Client: The target is a bacterial cytidine deaminase: MIAIARDTLRILEDAARTASRNAYAPYSNFPVGAALLAEDGEVYVGCNVENASFGLTACAERCAVYAAVSEGRGRGDFAALLIFVPGDVCHAPCGACRQVLSEFLLPHTPVYSACGTGEIVAWTMDELLPDSFELPVSGAE

The starting design is a 66-residue minibinder: SLLRIMRKVAEGFIKGMKNPKLRQQLKDMVDQIFKEAADAGDLKTDAGIVKTYMRIRAAYDEVLAQ

Modelled complex:
Amino acid sequence: MIAIARDTLRILEDAARTASRNAYAPYSNFPVGAALLAEDGEVYVGCNVENASFGLTACAERCAVYAAVSEGRGRGDFAALLIFVPGDVCHAPCGACRQVLSEFLLPHTPVYSACGTGEIVAWTMDELLPDSFELPVSGAE
Amino acid sequence: SLLRIMRKVAEGFIKGMKNPKLRQQLKDMVDQIFKEAADAGDLKTDAGIVKTYMRIRAAYDEVLAQ
């Protein structure tokens, strides 16, 4: 894992928390924000946008990825992702969003979750998606 | 760099302020903070950049509370 600097992490946390204020989360009351850092220092933000049909709900990190791709970014352009979640537990991204992130974030790319306690928890992308970890071990030649 | 990341995040705070009077107020405050930081040499070190960011964060919170 190539960890980002602490000062950068705090600024990304603030960006994600600020973005969460715009969340459309009337069904869960669980506003989440995301900050996606590109290797050149550009920052893309997102917030969750829920739908009454939950399969149509867009998570914060997915929205951030979509914003970045809409501006021409692709796989391997990203240094880190941070999500900000409310409450006292720094929840990991949901399974569907891990799959979306794995399309664009490299296996060693750090993913952070920050929460209301000020705590930050970190994973690499390949730690978040066990199926990709299983496949590389099985295919090692 | 940390400075570039801070500038981009600060620009986002201003752009996301829907009230045009508050947005202009925040922009003016942030411009002054950057000017003072540059004059003090704070933008040349990570410690000075963090100090500058904390001032920007405080300005954002102040304007948002209006």
């Amino acid at each position: 894992m190539i960890a980002i600097a602490r000062d950068t992490l705090r600024i990304l946390e603030d960006a994600a928390r600020t973005a969460s204020r715009n969340a459309y989360a009337p069904y869960s009351n669980f506003p989440v924000g995301a900050a996606l850092l590109a290797e050149d220092g550009e920052v893309y933000v997102g917030c969750n946008v829920e739908n009454a049909s939950f399969g149509l709900t867009a998570c914060a990190e997915r929205c951030a990825v979509y914003a970045a791709v809409s501006e021409g970014r692709g796989r391997g352009d990203f240094a880190a992702l941070l999500i900000f979640v409310p409450g006292d537990v720094c929840h990991a991204p949901c399974g569907a969003c891990r799959q979306v992130l794995s399309e664009f974030l490299l296996p060693h790319t750090p993913v952070y979750s920050a929460c209301g306690t000020g705590e930050i928890v970190a994973w690499t992308m390949d730690e978040l998606l066990p199926d990709s970890f299983e496949l590389p071990v099985s295919g090692a030649e | 760099s940390l400075l570039r990341i801070m500038r981009k995040v600060a620009e986002g705070f201003i752009k996301g302020m829907k009230n045009p009077k508050l947005r202009q107020q925040l922009k003016d405050m942030v411009d002054q903070i950057f000017k003072e930081a540059a004059d003090a040499g704070d933008l040349k070190t990570d410690a000075g950049i963090v100090k500058t960011y904390m001032r920007i964060r405080a300005a954002y919170d102040e304007v948002l509370a209006q």

How does it sit?

Consultant: The binder's first helix lies across a target helix and the neighboring strands, while its third helix follows that same target helix from Asp7 to Thr18. All structures and outcomes here are computed, with no experimental measurement behind them. Each trial modifies the template, meaning the best design so far.

Client: The first trial makes two replacements in the binder's first helix, Ile5→Thr and Phe13→Tyr. What happens?

Consultant: Ile5 rests against the target's Leu37 and Gly41, and Phe13 against its Thr18. The pair is a predicted loss, with no reliable pose. Both add hydroxyl groups, which may suit these contacts poorly, but their effects can't be separated.

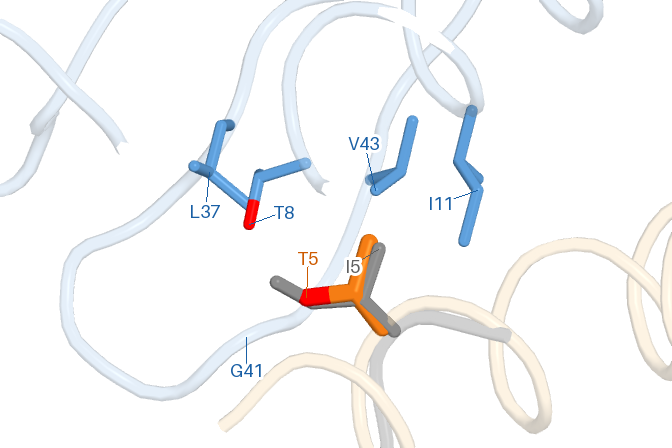
Ile5→Thr near the target's Leu37 and Gly41, with the old side chain gray, the new one orange and target residues blue. Only one of the repeated predictions is pictured each time, with dashes for its possible hydrogen bonds; some don't hold up in repeat predictions, and the text doesn't count them.

Client: What about Ile5→His with Phe13→Trp?

Consultant: The same contacts are at stake, and this variant is predicted to bind far worse. Its placement is uncertain, so I can only suggest that histidine is too polar or tryptophan too bulky.

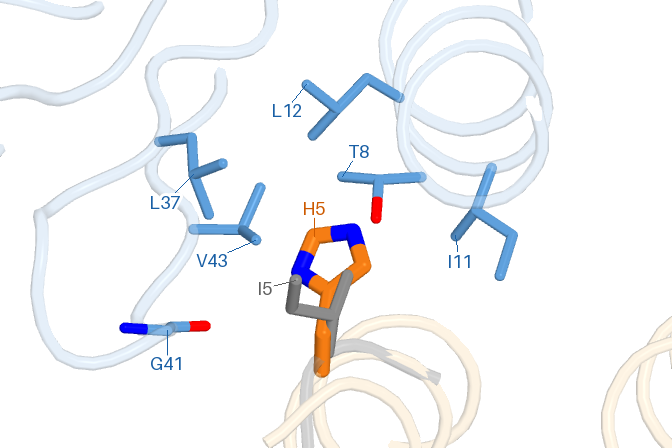
Ile5→His, laid onto the template's pose, near the target's Ile11, Leu37 and Val43.

Client: And Arg57→Lys, in the third helix?

Consultant: Arg57 touches the target's Asp14 and hydrogen-bonds to its Thr18, though close to its like-charged Arg17. The replacement is computed to be unfavorable. No dependable pose emerges, but the shorter lysine may miss a hydrogen bond that this template needs.

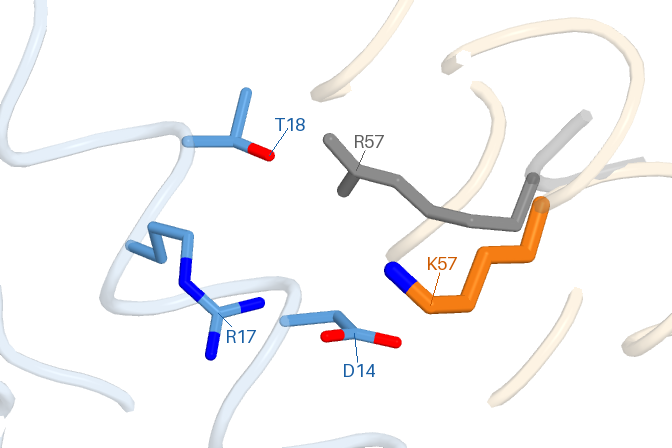
Arg57→Lys beside the target's Asp14, Arg17 and Thr18.

Client: How about Tyr53→Asn with Arg57→Gln?

Consultant: Tyr53, a turn away from Arg57, lies against the target's Ile11 and Asp14 and hydrogen-bonds to the latter. Replacing both is predicted to be harmful. The new contacts are unclear, although shorter side chains would plausibly cover less of the target helix. The starting design remains the template.

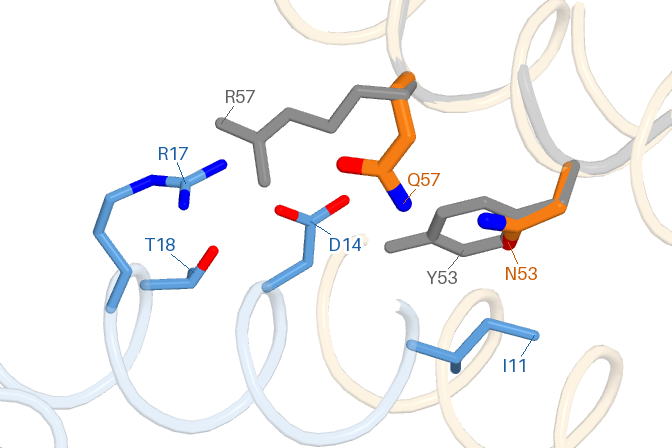
Tyr53→Asn and Arg57→Gln, laid onto the template's pose, near the target's Ile11, Asp14 and Thr18.

Client: What does Gly12→Ile do?

Consultant: Gly12, in the first helix, has no consistent contact with the target. The result is a large predicted gain, and this becomes the template. Ile12 meets the target's strand residues Val43 and Val45, probably burying hydrophobic surface that glycine leaves open. Removing glycine may also steady the helix. Elsewhere, binder Tyr60 gains a hydrogen bond to target Thr18, while binder Leu2 loses touch with target Asp7 and Ile11.

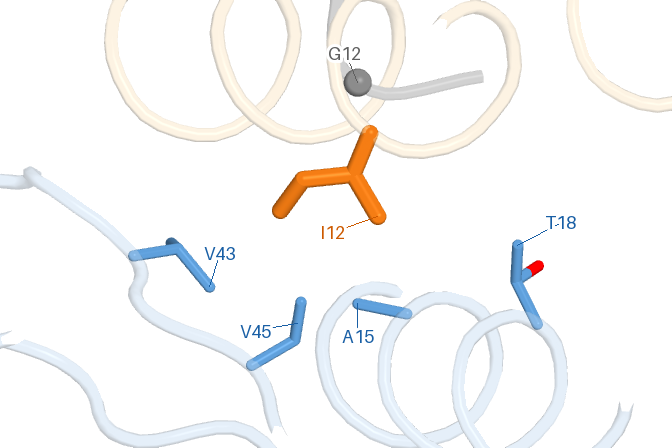
Gly12→Ile near the target's Ala15, Thr18, Val43 and Val45.

Client: And Met6→Val together with Arg57→Lys?

Consultant: Met6, in the first helix, has no steady partner, while Arg57 now forms a salt bridge with the target's Asp14, still near its Arg17. The pair is predicted to bind better, and both are carried forward. Val6 only grazes target Ile11, and Lys57 touches Asp14 without the bridge or the close like charge. Reduced repulsion might help, but the same lysine alone is unfavorable in the starting design. Either Val6 or the changed template could account for the difference, and the contacts don't settle it.

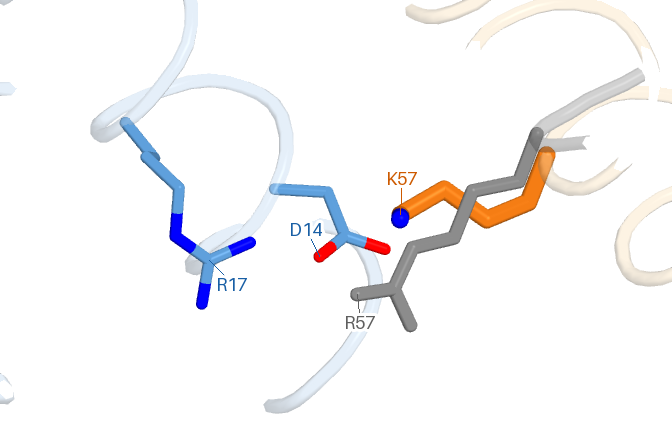
Arg57→Lys beside the target's Asp14 and Arg17.

Client: What about Phe13→Tyr alone?

Consultant: Phe13 now sits against the target's Asp14 and Thr18. Tyrosine is predicted to destabilize the complex. It keeps only the Thr18 contact, and binder Tyr60 loses its hold on that threonine, although binder Lys57 gains a salt bridge to Asp14. The extra hydroxyl may disturb the fit along the target helix.

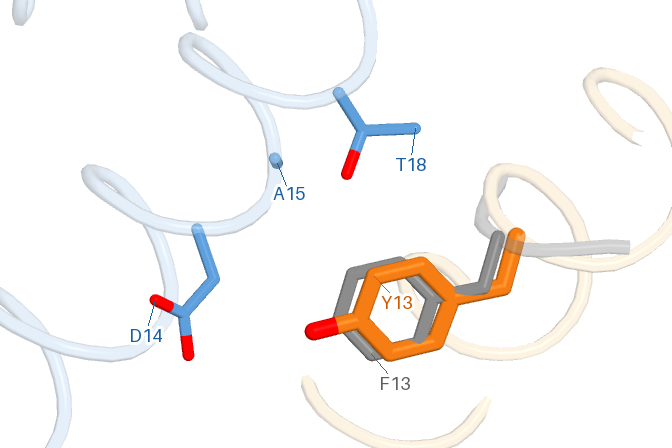
Phe13→Tyr near the target's Asp14, Ala15 and Thr18.

Client: And Arg4→Lys?

Consultant: Arg4, early in the first helix, touches the target's Asp40 and Gly41 and forms salt bridges with its Asp40 and Glu42, near its Arg73. The replacement is predicted to be harmless but no improvement, so Arg4 stays. Lysine bridges only to Asp40, but adds a hydrogen bond to that residue's backbone and avoids Arg73, apparently an even trade.

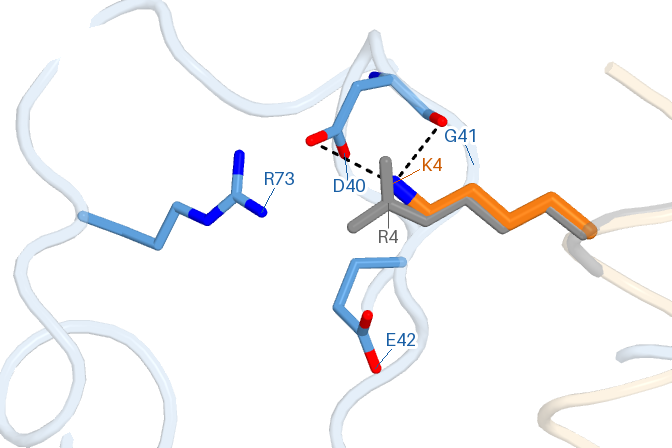
Arg4→Lys near the target's Asp40, Glu42 and Arg73.

Client: How does Lys8→Arg with Tyr53→Arg fare?

Consultant: Lys8, in the first helix, pairs with the target's Glu42 and touches its Val43, while Tyr53 holds its Ile11 and Asp14. This is computed to be strongly unfavorable. Yet Arg8 keeps lysine's contacts and adds a hydrogen bond to Val43's backbone, and Arg53 touches Ile11, bridges to Asp14 and bonds to the backbone of target Arg10. These contacts don't explain the loss, though giving up the aromatic ring is one candidate.

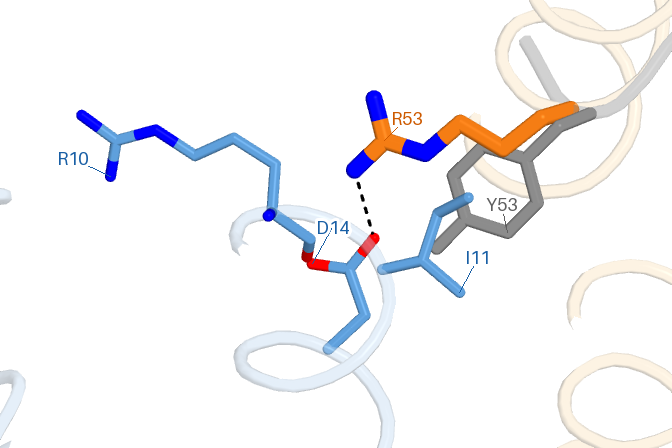
Tyr53→Arg near the target's Arg10, Ile11 and Asp14.

Client: What about Ile5→Met with Met54→Asp?

Consultant: Ile5 touches the target's Leu37 and Gly41, while Met54, in the third helix, makes no lasting contact. Together the replacements are predicted to stabilize the complex, and both enter the template. Met5 keeps those contacts, also reaches target Thr8, Ile11, Leu12 and Val43, and makes a backbone hydrogen bond with Gly41. Asp54 forms a salt bridge with target Arg10, and binder Ser1 gains a backbone hydrogen bond with target Asp40. Flexible, nonpolar methionine seems to fill the groove between helix and strands, but the new charge pair may contribute too.

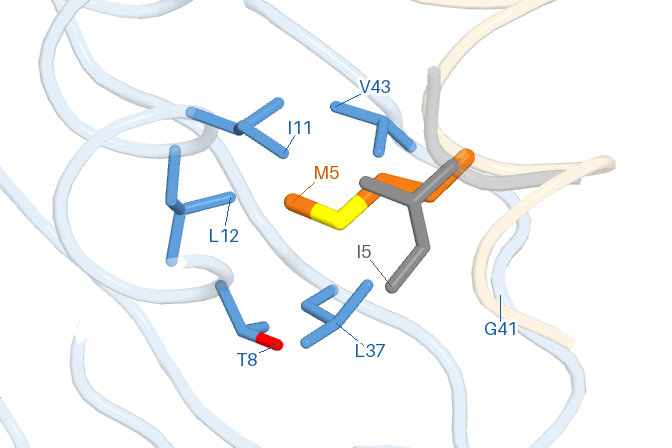
Ile5→Met among the target's Thr8, Ile11, Leu12, Leu37, Gly41 and Val43.

Client: And Val9→Ala with Leu64→Pro?

Consultant: Val9, in the first helix, nestles against the target's Ile11 and Ala15, and Leu64, late in the third, touches its Arg21. This is a predicted loss. Ala9 scarcely reaches Ile11 and Pro64 has no steady contact, although binder Tyr60 picks up Arg21. Alanine may leave a gap, and proline may fray the helix.

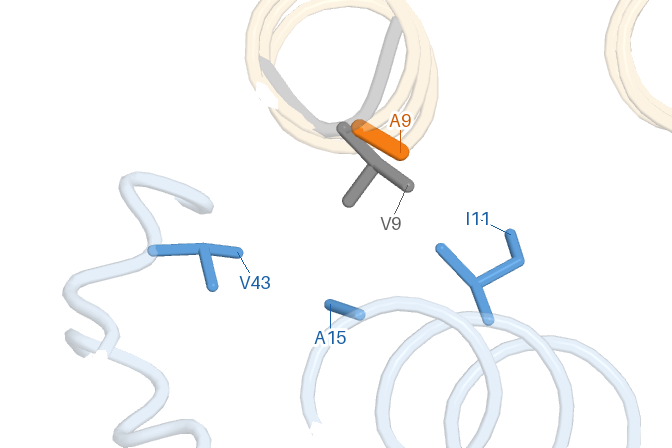
Val9→Ala near the target's Ile11, Ala15 and Val43.

Client: What about Val9→Arg with Val50→His?

Consultant: Val9 occupies that nonpolar patch, and Val50, in the third helix, touches the target's Asp7. The variant is predicted to bind far worse, and no trustworthy pose results. A long, charged side chain at position 9 is a plausible cause, though the histidine could share the blame.

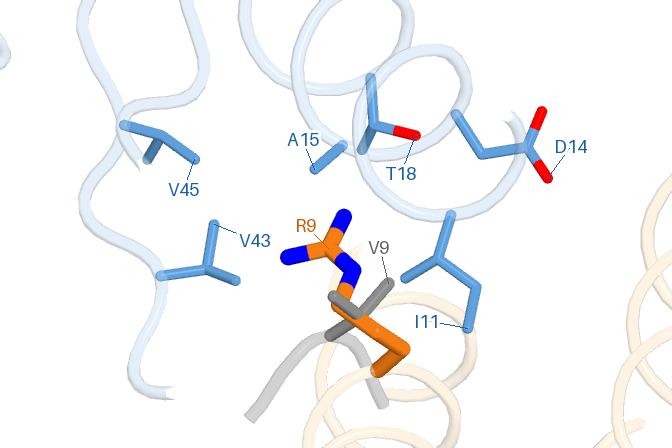
Val9→Arg near the target's Ile11, Ala15, Val43 and Val45.

Client: And Arg4→Lys with Tyr53→Glu?

Consultant: Arg4 pairs with the target's Asp40 and Glu42, and Tyr53 covers its Ile11 while bonding to its Asp14. The outcome is a large predicted loss. Lys4 keeps the Asp40 bridge. Glu53 touches Ile11 and bridges to target Arg10, but puts a negative charge beside Asp14. Since Lys4 alone is neutral in an earlier template, Glu53 is the likelier cause, through repulsion or loss of the ring.

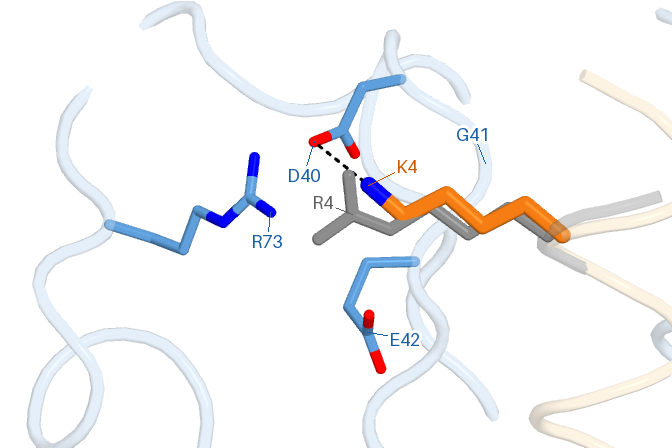
Arg4→Lys beside the target's Asp40, Gly41, Glu42 and Arg73.

Client: What does Lys8→Arg do alone?

Consultant: Lys8 still contacts the target's Glu42 and Val43. Predicted binding is essentially unchanged, so the template keeps lysine. Arginine preserves the salt bridge, and its extra hydrogen bond to Val43's backbone brings no evident benefit. This points to Tyr53→Arg as the probable cause of the loss when the two are paired.

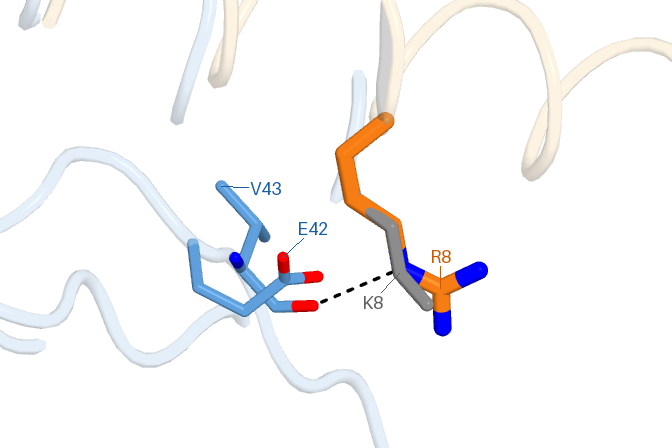
Lys8→Arg beside the target's Glu42 and Val43.

Client: How about Ile12→Tyr?

Consultant: Ile12 lies against the target's Thr18, Val43 and Val45. The replacement is computed to be neutral, and Ile12 stays. Tyrosine gives up Thr18 but covers both valines and hydrogen-bonds to Val43's backbone. Covering the valines seems to matter more than the exact shape.

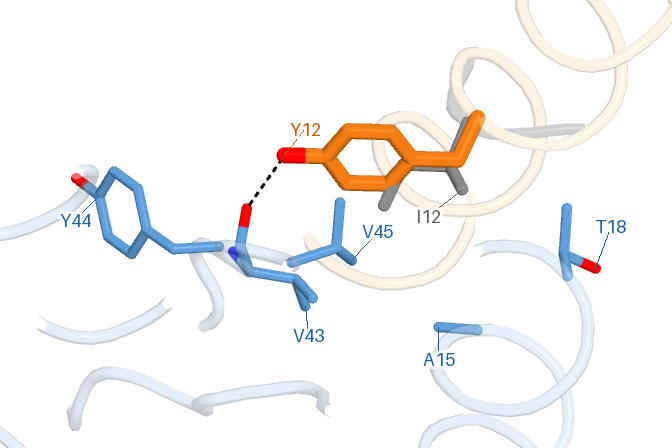
Ile12→Tyr near the target's Thr18, Val43 and Val45.

Client: And Arg4→Lys with Val9→Ile?

Consultant: Arg4 bridges to the target's Asp40 and Glu42, and Val9 meets its Ile11 and Ala15. The pair is predicted to be harmful. Lys4 keeps the Asp40 bridge, while Ile9 trades Ala15 for target Val43, which binder Ile12 no longer touches. Given lysine's earlier neutrality, crowding by the larger Ile9 is the likelier explanation.

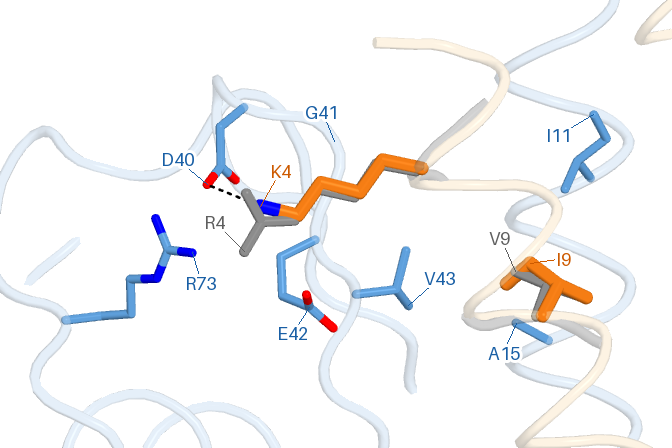
Arg4→Lys and Val9→Ile near the target's Ile11, Ala15, Asp40, Glu42 and Val43.

Client: Which design is best overall?

Consultant: The one carrying Ile5→Met, Met6→Val, Gly12→Ile, Met54→Asp and Arg57→Lys. It has a confidently modelled interface and is predicted to bind far better than the start.

Its sequence is: SLLRMVRKVAEIFIKGMKNPKLRQQLKDMVDQIFKEAADAGDLKTDAGIVKTYDRIKAAYDEVLAQ

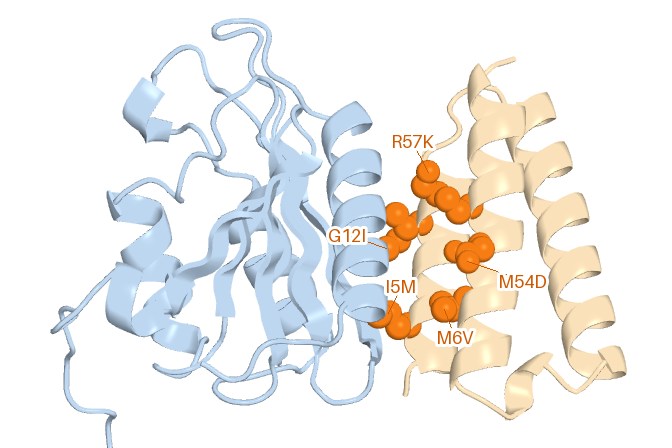
The final complex, with the target pale blue, the binder pale orange and side chains that differ from the start as orange spheres.

Client: So what does this target want from a binder?

Consultant: The predictions favor a nonpolar face on the binder's first helix, fitted between the target's helix and strands. The clearest evidence is at position 12, where isoleucine or tyrosine covers target Val43 and Val45. Phenylalanine is preferred to tyrosine at 13. Methionine at 5 and valine at 9 complete the face, though their support comes from paired replacements. Alongside it, either lysine or arginine serves at 4 and 8, opposite target Asp40 and Glu42.

On the third helix, they favor tyrosine at 53, covering target Ile11 and bonding to target Asp14. Aspartate at 54 may help by pairing with target Arg10, while the choice between lysine and arginine at 57 appears to depend on context.

They argue against glycine at 12 and, less directly, against polar residues at 5, smaller or larger ones at 9, either charge at 53, and proline in the third helix. An added salt bridge or hydrogen bond is not expected to make up for losing a well-fitted nonpolar contact.